# A nanobody against a DUF3892 domain, residue by residue

A tryptophan sits on a helix of our target, a DUF3892 domain-containing protein from Mucilaginibacter. Beside that helix run beta strands and a connecting loop, which together complete the site for a nanobody binder.

Target sequence: MAVRIICIKKDEDSSDNPYLAIDYFEWINERINVTGVTERTLIHDWIKNGNGEAYVTDDKGNKTYLIPAICPQGNKYVKTVDDESKVDLLLLLPDCNLKV

Starting nanobody: AVQLQASGGGFVQPGGSLRLSCAASGFTFSTYTMGWFRQAPGKEREFVSAIPKDARNLYYADSVKGRFTISRDNSKNTVYLQMNSLRAEDTATYYCAARRRDTMDPLGPYDYWGQGTQVTVSS

This is the structural model for those sequences.
Amino acid sequence: MAVRIICIKKDEDSSDNPYLAIDYFEWINERINVTGVTERTLIHDWIKNGNGEAYVTDDKGNKTYLIPAICPQGNKYVKTVDDESKVDLLLLLPDCNLKV
Amino acid sequence: AVQLQASGGGFVQPGGSLRLSCAASGFTFSTYTMGWFRQAPGKEREFVSAIPKDARNLYYADSVKGRFTISRDNSKNTVYLQMNSLRAEDTATYYCAARRRDTMDPLGPYDYWGQGTQVTVSS
């Protein structure tokens, strides 16, 4: 099951690591017309352990898949680039407007 | 014996709101994913929303996103569906359901089903 990440929601107590500042993701599974809101560490576990696929798209529709990562302190997150000094499309997603 | 008792349905005008409740008994509520489905006469049952045991994942049919909110209260063994901005096409019997598996596929099989509550959106 593959989902497209629509937006990210950052908490107010952001760390120096912008990936760890993400509280949750909003996503859509366009094959079954279901949307979801999922906390950062659950997305990590779903991709790493559950054979899950999540991606972002650029403005041309090209897909870039999320990969699981863990910081040195053991905190779980996701990213789209191996080199975190590079621009990551995941971090450029808009803030979520989900009314839940 | 497992029971899922849905309530809170009724008649409402378009644009109105209703809050559905589903009280559960006969199983360990806090370990189950709870879901809402609906079925209009002559149509197939369709997924509305689901909330896993820890409530950190929420699922919505795209047609209700932004209008409906699912929640749960494990101390009351109850799952809720707050329905706002109701439309005529929301008219259906609403069913709650429960499943043990905690997956990111909310359409998978559910173990237990309630008998439903009627929601009618019309003037």

Nothing here is measured: the structures and their effects on binding are all computed predictions. Each mutant is built from the best design so far, the incumbent, and compared with it. Substitutions are always in the nanobody, whose binding loops are called CDRs. Numbering runs sequentially along each chain and follows no antibody scheme.

## CDR2 and the target's strand edge

Problem: L58 in CDR2 forms a backbone-to-backbone hydrogen bond with target V37. What does L58D do?

Solution: Predicted affinity falls, and the model cannot place the mutant with confidence. Aspartate has the same backbone groups as leucine, so the trouble may lie in putting a polar side chain beside the paired strands.

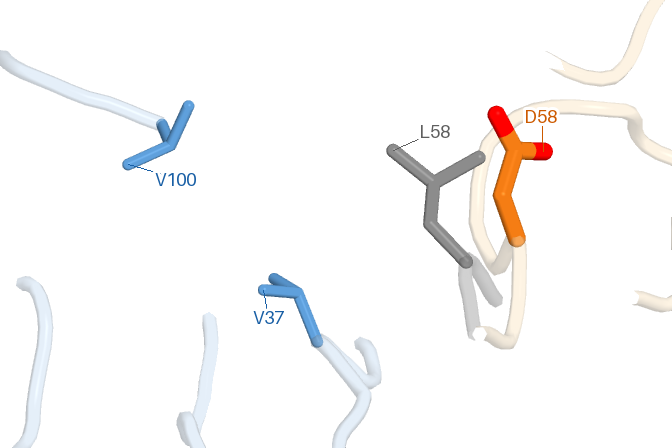
L58D near target V37 and V100, with the old side chain in gray, the new one in orange and target residues in blue. Here and below, any dashes link polar atoms that lie close in one sampled model; the text goes by what most predictions agree on, which may be fewer bonds.

Problem: R56 in CDR2 lies against target E39 and L42 and forms a salt bridge with the glutamate, while D105 in CDR3 has no steady partner. How does R56N with D105N fare?

Solution: The pair scores below the incumbent, with no reliable pose. Asparagine cannot form the salt bridge, though either substitution could be responsible.

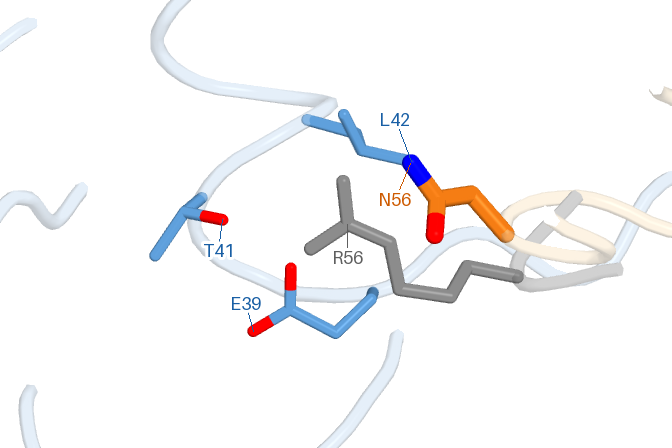
R56N laid onto the earlier design's pose, near target E39, T41 and L42.

Problem: L107 in CDR3 rests on I32 in the target's loop. What follows from L107D?

Solution: This mutant is predicted to bind more weakly, and its placement is uncertain. A charged carboxylate is probably a poor partner for a greasy isoleucine.

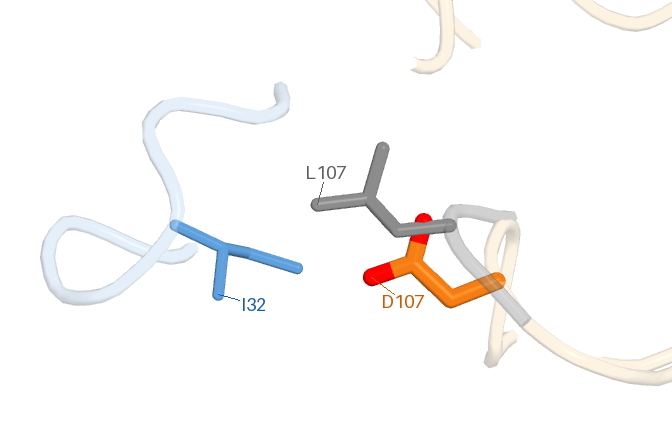
L107D beside target I32.

Problem: R56I replaces the arginine at target E39 and L42, and L107V shortens the side chain at target I32. What is their joint effect?

Solution: Together they are predicted to be harmful, and no clear pose emerges. Lost charge, shorter reach or both could explain it.

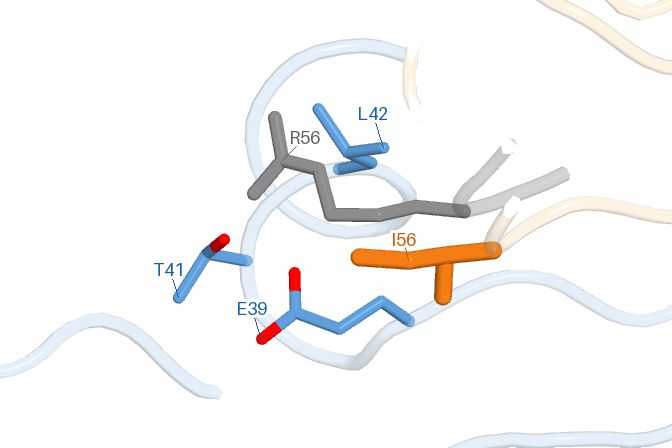
R56I with target E39, T41 and L42.

Problem: L58N changes the residue paired with target V37, and D105S changes one with no lasting contact. Where does this mutant rank?

Solution: It scores below the incumbent and has no dependable pose. That fits a dislike of polar side chains at position 58, although D105S may contribute.

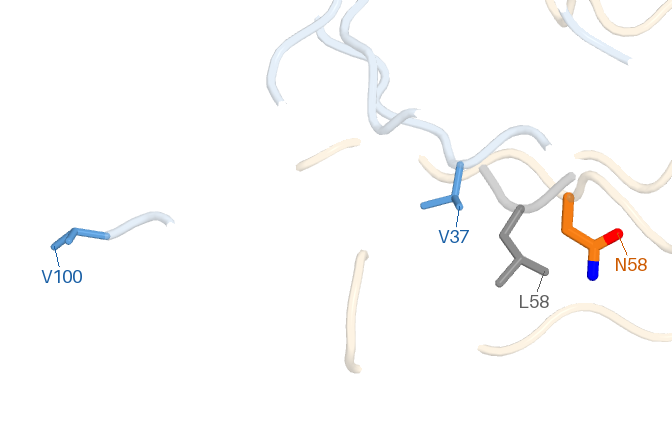
L58N near target V37 and V100.

Problem: R56H puts a ring where arginine meets target E39 and L42. How does the model respond?

Solution: Predicted affinity drops, leaving the binding geometry unsettled. Histidine is shorter and mostly neutral, so it is unlikely to reproduce the salt bridge.

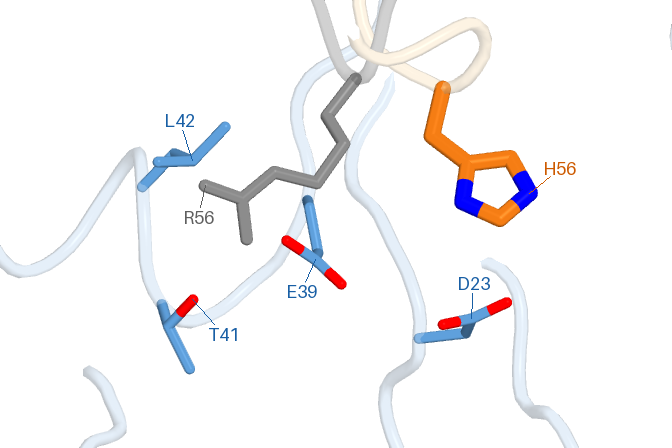
R56H among target D23, E39, T41 and L42.

## CDR3 and the target's tryptophans

Problem: M104 in CDR3 touches target W27, on a strand, and W46, the helix tryptophan. What happens with M104D?

Solution: The mutant is less likely to bind, by the model, which finds no convincing pose. Aspartate would presumably shed water against these rings with no opposite charge to compensate.

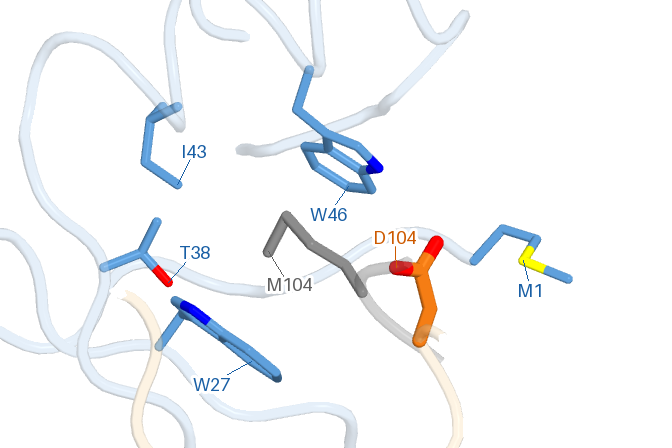
M104D facing target W27, T38, I43 and W46.

Problem: M104F replaces the same methionine at target W27 and W46. How does phenylalanine compare?

Solution: It is predicted to bind more tightly, and this mutant becomes the incumbent. F104 lies against target T38 and W46. A broad, rigid ring probably covers this largely nonpolar patch better than a flexible chain.

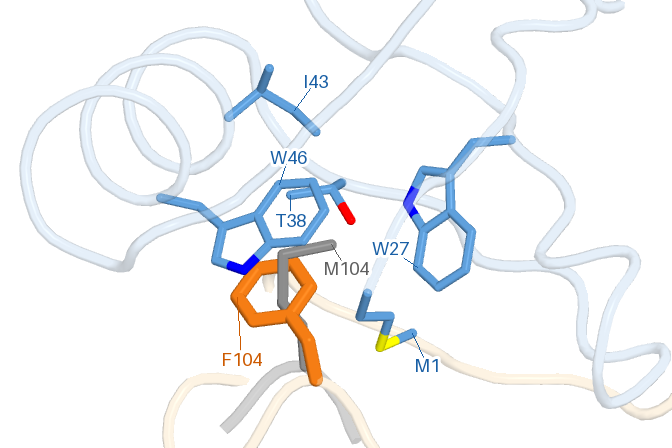
M104F facing target W27, T38, I43 and W46.

Problem: F104 now meets target T38 and W46, and L107 meets target I32. What about F104V with L107M?

Solution: Predicted affinity falls, and the pose becomes doubtful. Both positions stay hydrophobic, which suggests that size and shape matter too, but the two effects cannot be separated.

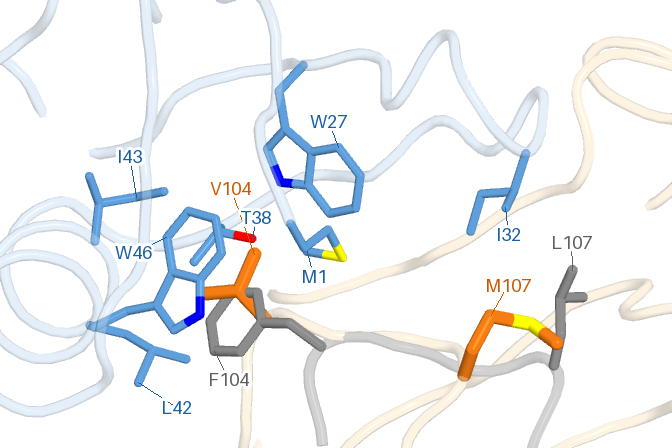
F104V and L107M near target W27, I32, T38 and W46.

## Where the target's strand meets its helix

Problem: In the incumbent, R56 contacts target E39 and L42, holding E39 by both a salt bridge and a backbone hydrogen bond. What does R56I do alone?

Solution: The mutant scores far below the incumbent and cannot be reliably placed. Isoleucine offers nonpolar surface, but probably nothing that replaces arginine's charge and reach.

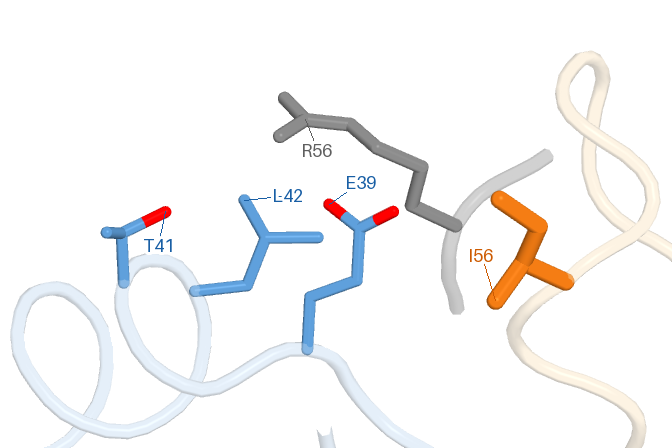
R56I beside target E39, T41 and L42.

Problem: R56W swaps that arginine at target E39 and L42 for a large aromatic group. What is the result?

Solution: Binding is predicted to be much weaker, with no trustworthy pose. Bulk appears to be no substitute for a charged tip beside the glutamate.

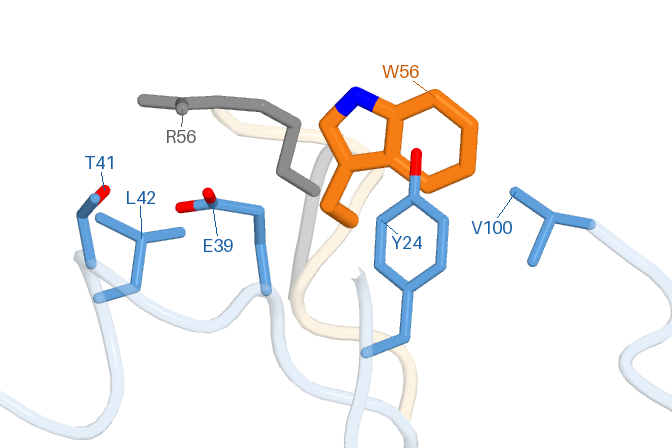
R56W among target Y24, E39, T41, L42 and V100.

## CDR3 and the target's loops

Problem: D105 only grazes target M1 and I32. What comes of D105N by itself?

Solution: Predicted affinity rises, and D105N is carried forward. N105 settles against target M1, perhaps because a neutral amide suits nonpolar neighbours better than a charge does. This hints that R56N was the liability in the earlier pair, though the background has since changed.

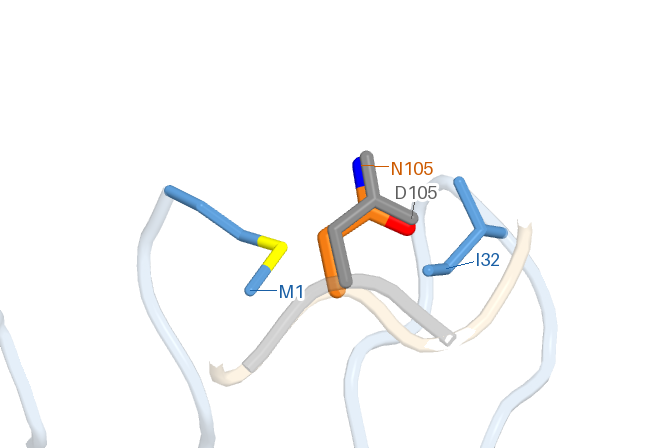
D105N beside target M1 and I32.

Problem: With N105 resting on target M1, what does N105T do?

Solution: It is predicted to be very harmful, and the model settles on no clear pose. Neutrality alone is evidently not enough. Threonine branches next to the backbone, which might distort CDR3.

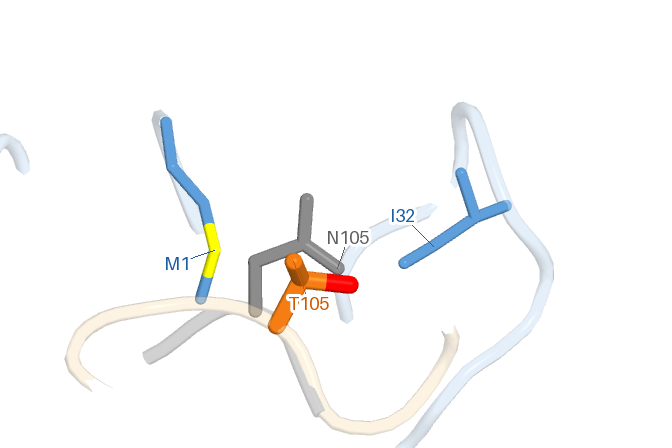
N105T beside target M1 and I32.

Problem: Next along CDR3, P106 sits against target V34. How does P106A fare?

Solution: Predicted affinity falls steeply, and the complex becomes uncertain. Proline probably supplies both a nonpolar contact and a restraint on loop shape, and alanine offers less of each.

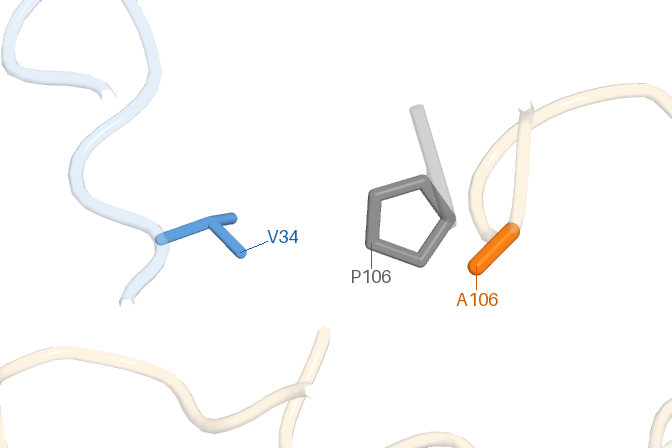
P106A laid onto the earlier design's pose, near target V34.

## Around target T38

Problem: N57 in CDR2 touches target T38 and hydrogen-bonds to it. What is the effect of N57S?

Solution: The mutant is predicted to bind much more tightly and takes over as incumbent. S57 keeps both interactions. Elsewhere, framework D62 trades its packing against target T35 for a hydrogen bond, framework Y60 loses one of its hydrogen bonds to that threonine, and N105 leaves target M1. The smaller serine may let the strands settle together, but the contacts alone do not explain so large a gain.

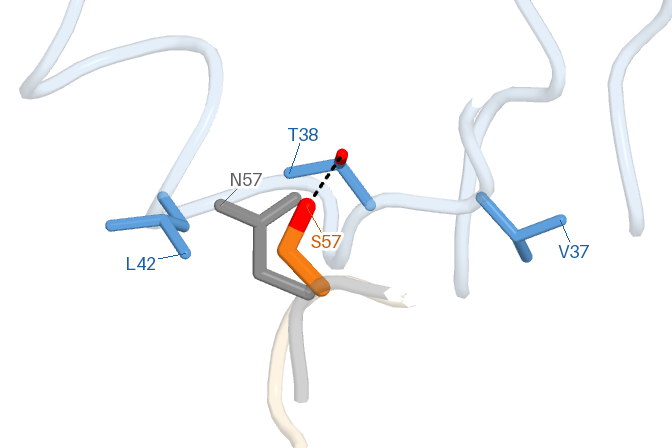
N57S with target V37, T38 and L42.

Problem: S57K puts lysine in place of the serine bonded to target T38. Which way does the prediction move?

Solution: This mutant is far less likely to bind, by the model, and lacks a credible pose. A long, charged side chain may simply not fit here.

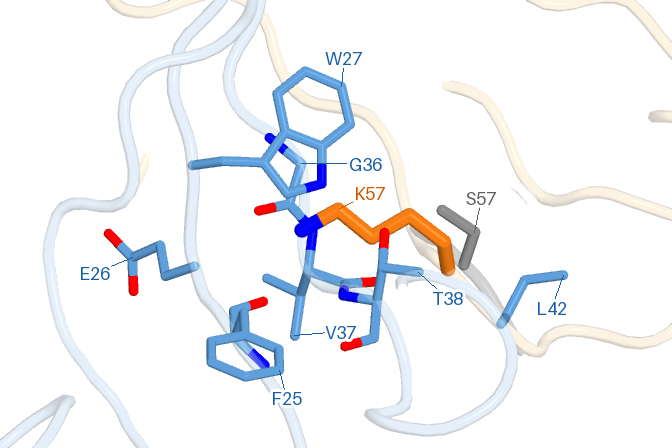
S57K laid onto the earlier design's pose, near target W27, V37, T38 and L42.

## The loop and helix flanks

Problem: N105 now just brushes target I32, while L107 lies against it. What do N105Y and L107I do together?

Solution: The pair is predicted to be helpful, and both join the incumbent. Y105 contacts target M1 and I32, and I107 stays on target I32. The ring may add useful nonpolar contact, but neither substitution is tested alone, so the credit belongs to the pair.

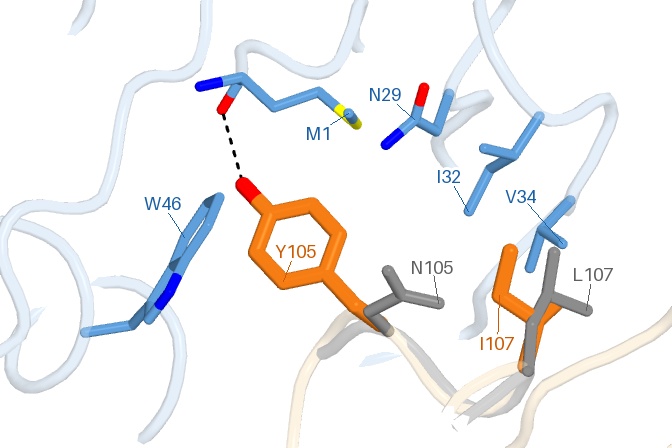
N105Y and L107I near target M1, N29, I32, V34 and W46.

Problem: R56 now hydrogen-bonds to target T41, on top of its contacts with target E39 and L42. What happens with R56K?

Solution: Predicted affinity drops sharply. K56 retains the backbone bond and packing with target E39, but loses the salt bridge and the contacts with target T41 and L42. Positive charge alone seems insufficient, and arginine's longer reach and flat, forked tip probably matter as well.

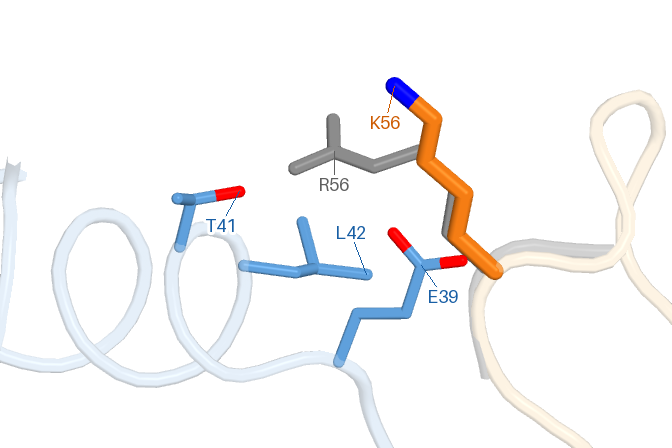
R56K with target E39, T41 and L42.

Problem: S57 bonds to target T38, and Y105 covers target M1 and I32. How does S57N with Y105D, which restores two starting residues, compare?

Solution: It scores far below the incumbent. N57 keeps the interactions with target T38 and also reaches target L42, which R56 no longer touches. D105 merely skims target I32, while Y59 and I107 gain contact with target V34. Asparagine may crowd the arginine as aspartate gives up nonpolar packing. Both ideas fit the earlier single substitutions, though their shares here are unknown.

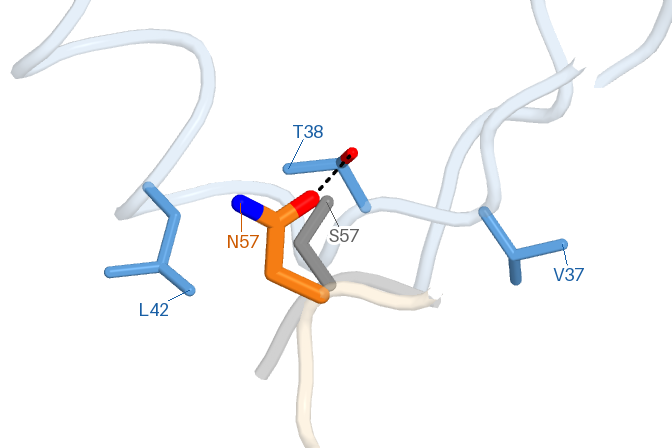
S57N with target V37, T38 and L42.

## The whole interface

The best design carries N57S, M104F, D105Y and L107I. It is predicted to bind far more tightly than the start, and its interface is modelled with confidence.

Final nanobody: AVQLQASGGGFVQPGGSLRLSCAASGFTFSTYTMGWFRQAPGKEREFVSAIPKDARSLYYADSVKGRFTISRDNSKNTVYLQMNSLRAEDTATYYCAARRRDTFYPIGPYDYWGQGTQVTVSS

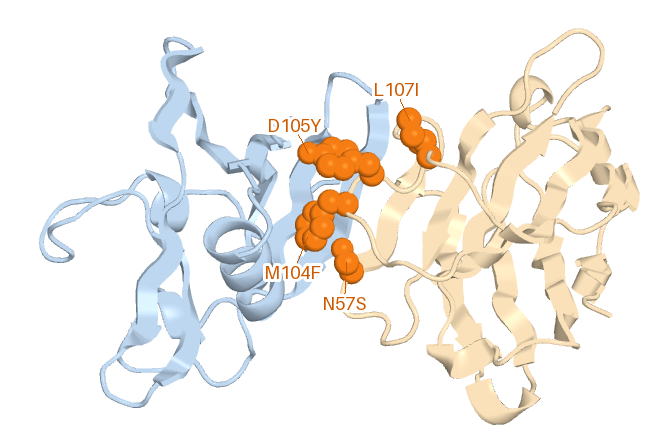
The final complex, with the target in pale blue, the nanobody in pale orange and side chains that differ from the start as orange spheres.

The predictions favor a binder that pairs with the target's strand edge, here through backbone hydrogen bonds from L58, Y60 and D62 to target V37, T35 and N33. Around that pairing, F47 meets target V34, Y59 meets target W27, and K65 forms a salt bridge with target E26, although no mutant tests those three.

In CDR2, the model prefers arginine at 56 for target E39, T41 and L42, a small hydrogen-bonding serine at 57 for target T38, and leucine at 58. In CDR3, it prefers nonpolar surface of a particular shape. F104 ends up against target W27, T38, L42, I43 and W46, P106 rests on target V34, and the Y105 and I107 pair covers target M1 and I32.

By these predictions, the things to avoid are aspartate at 58, 104, 105 or 107, threonine at 105, lysine at 57 and alanine in place of P106. R56 is also best left alone, since even lysine is predicted to bind far more weakly.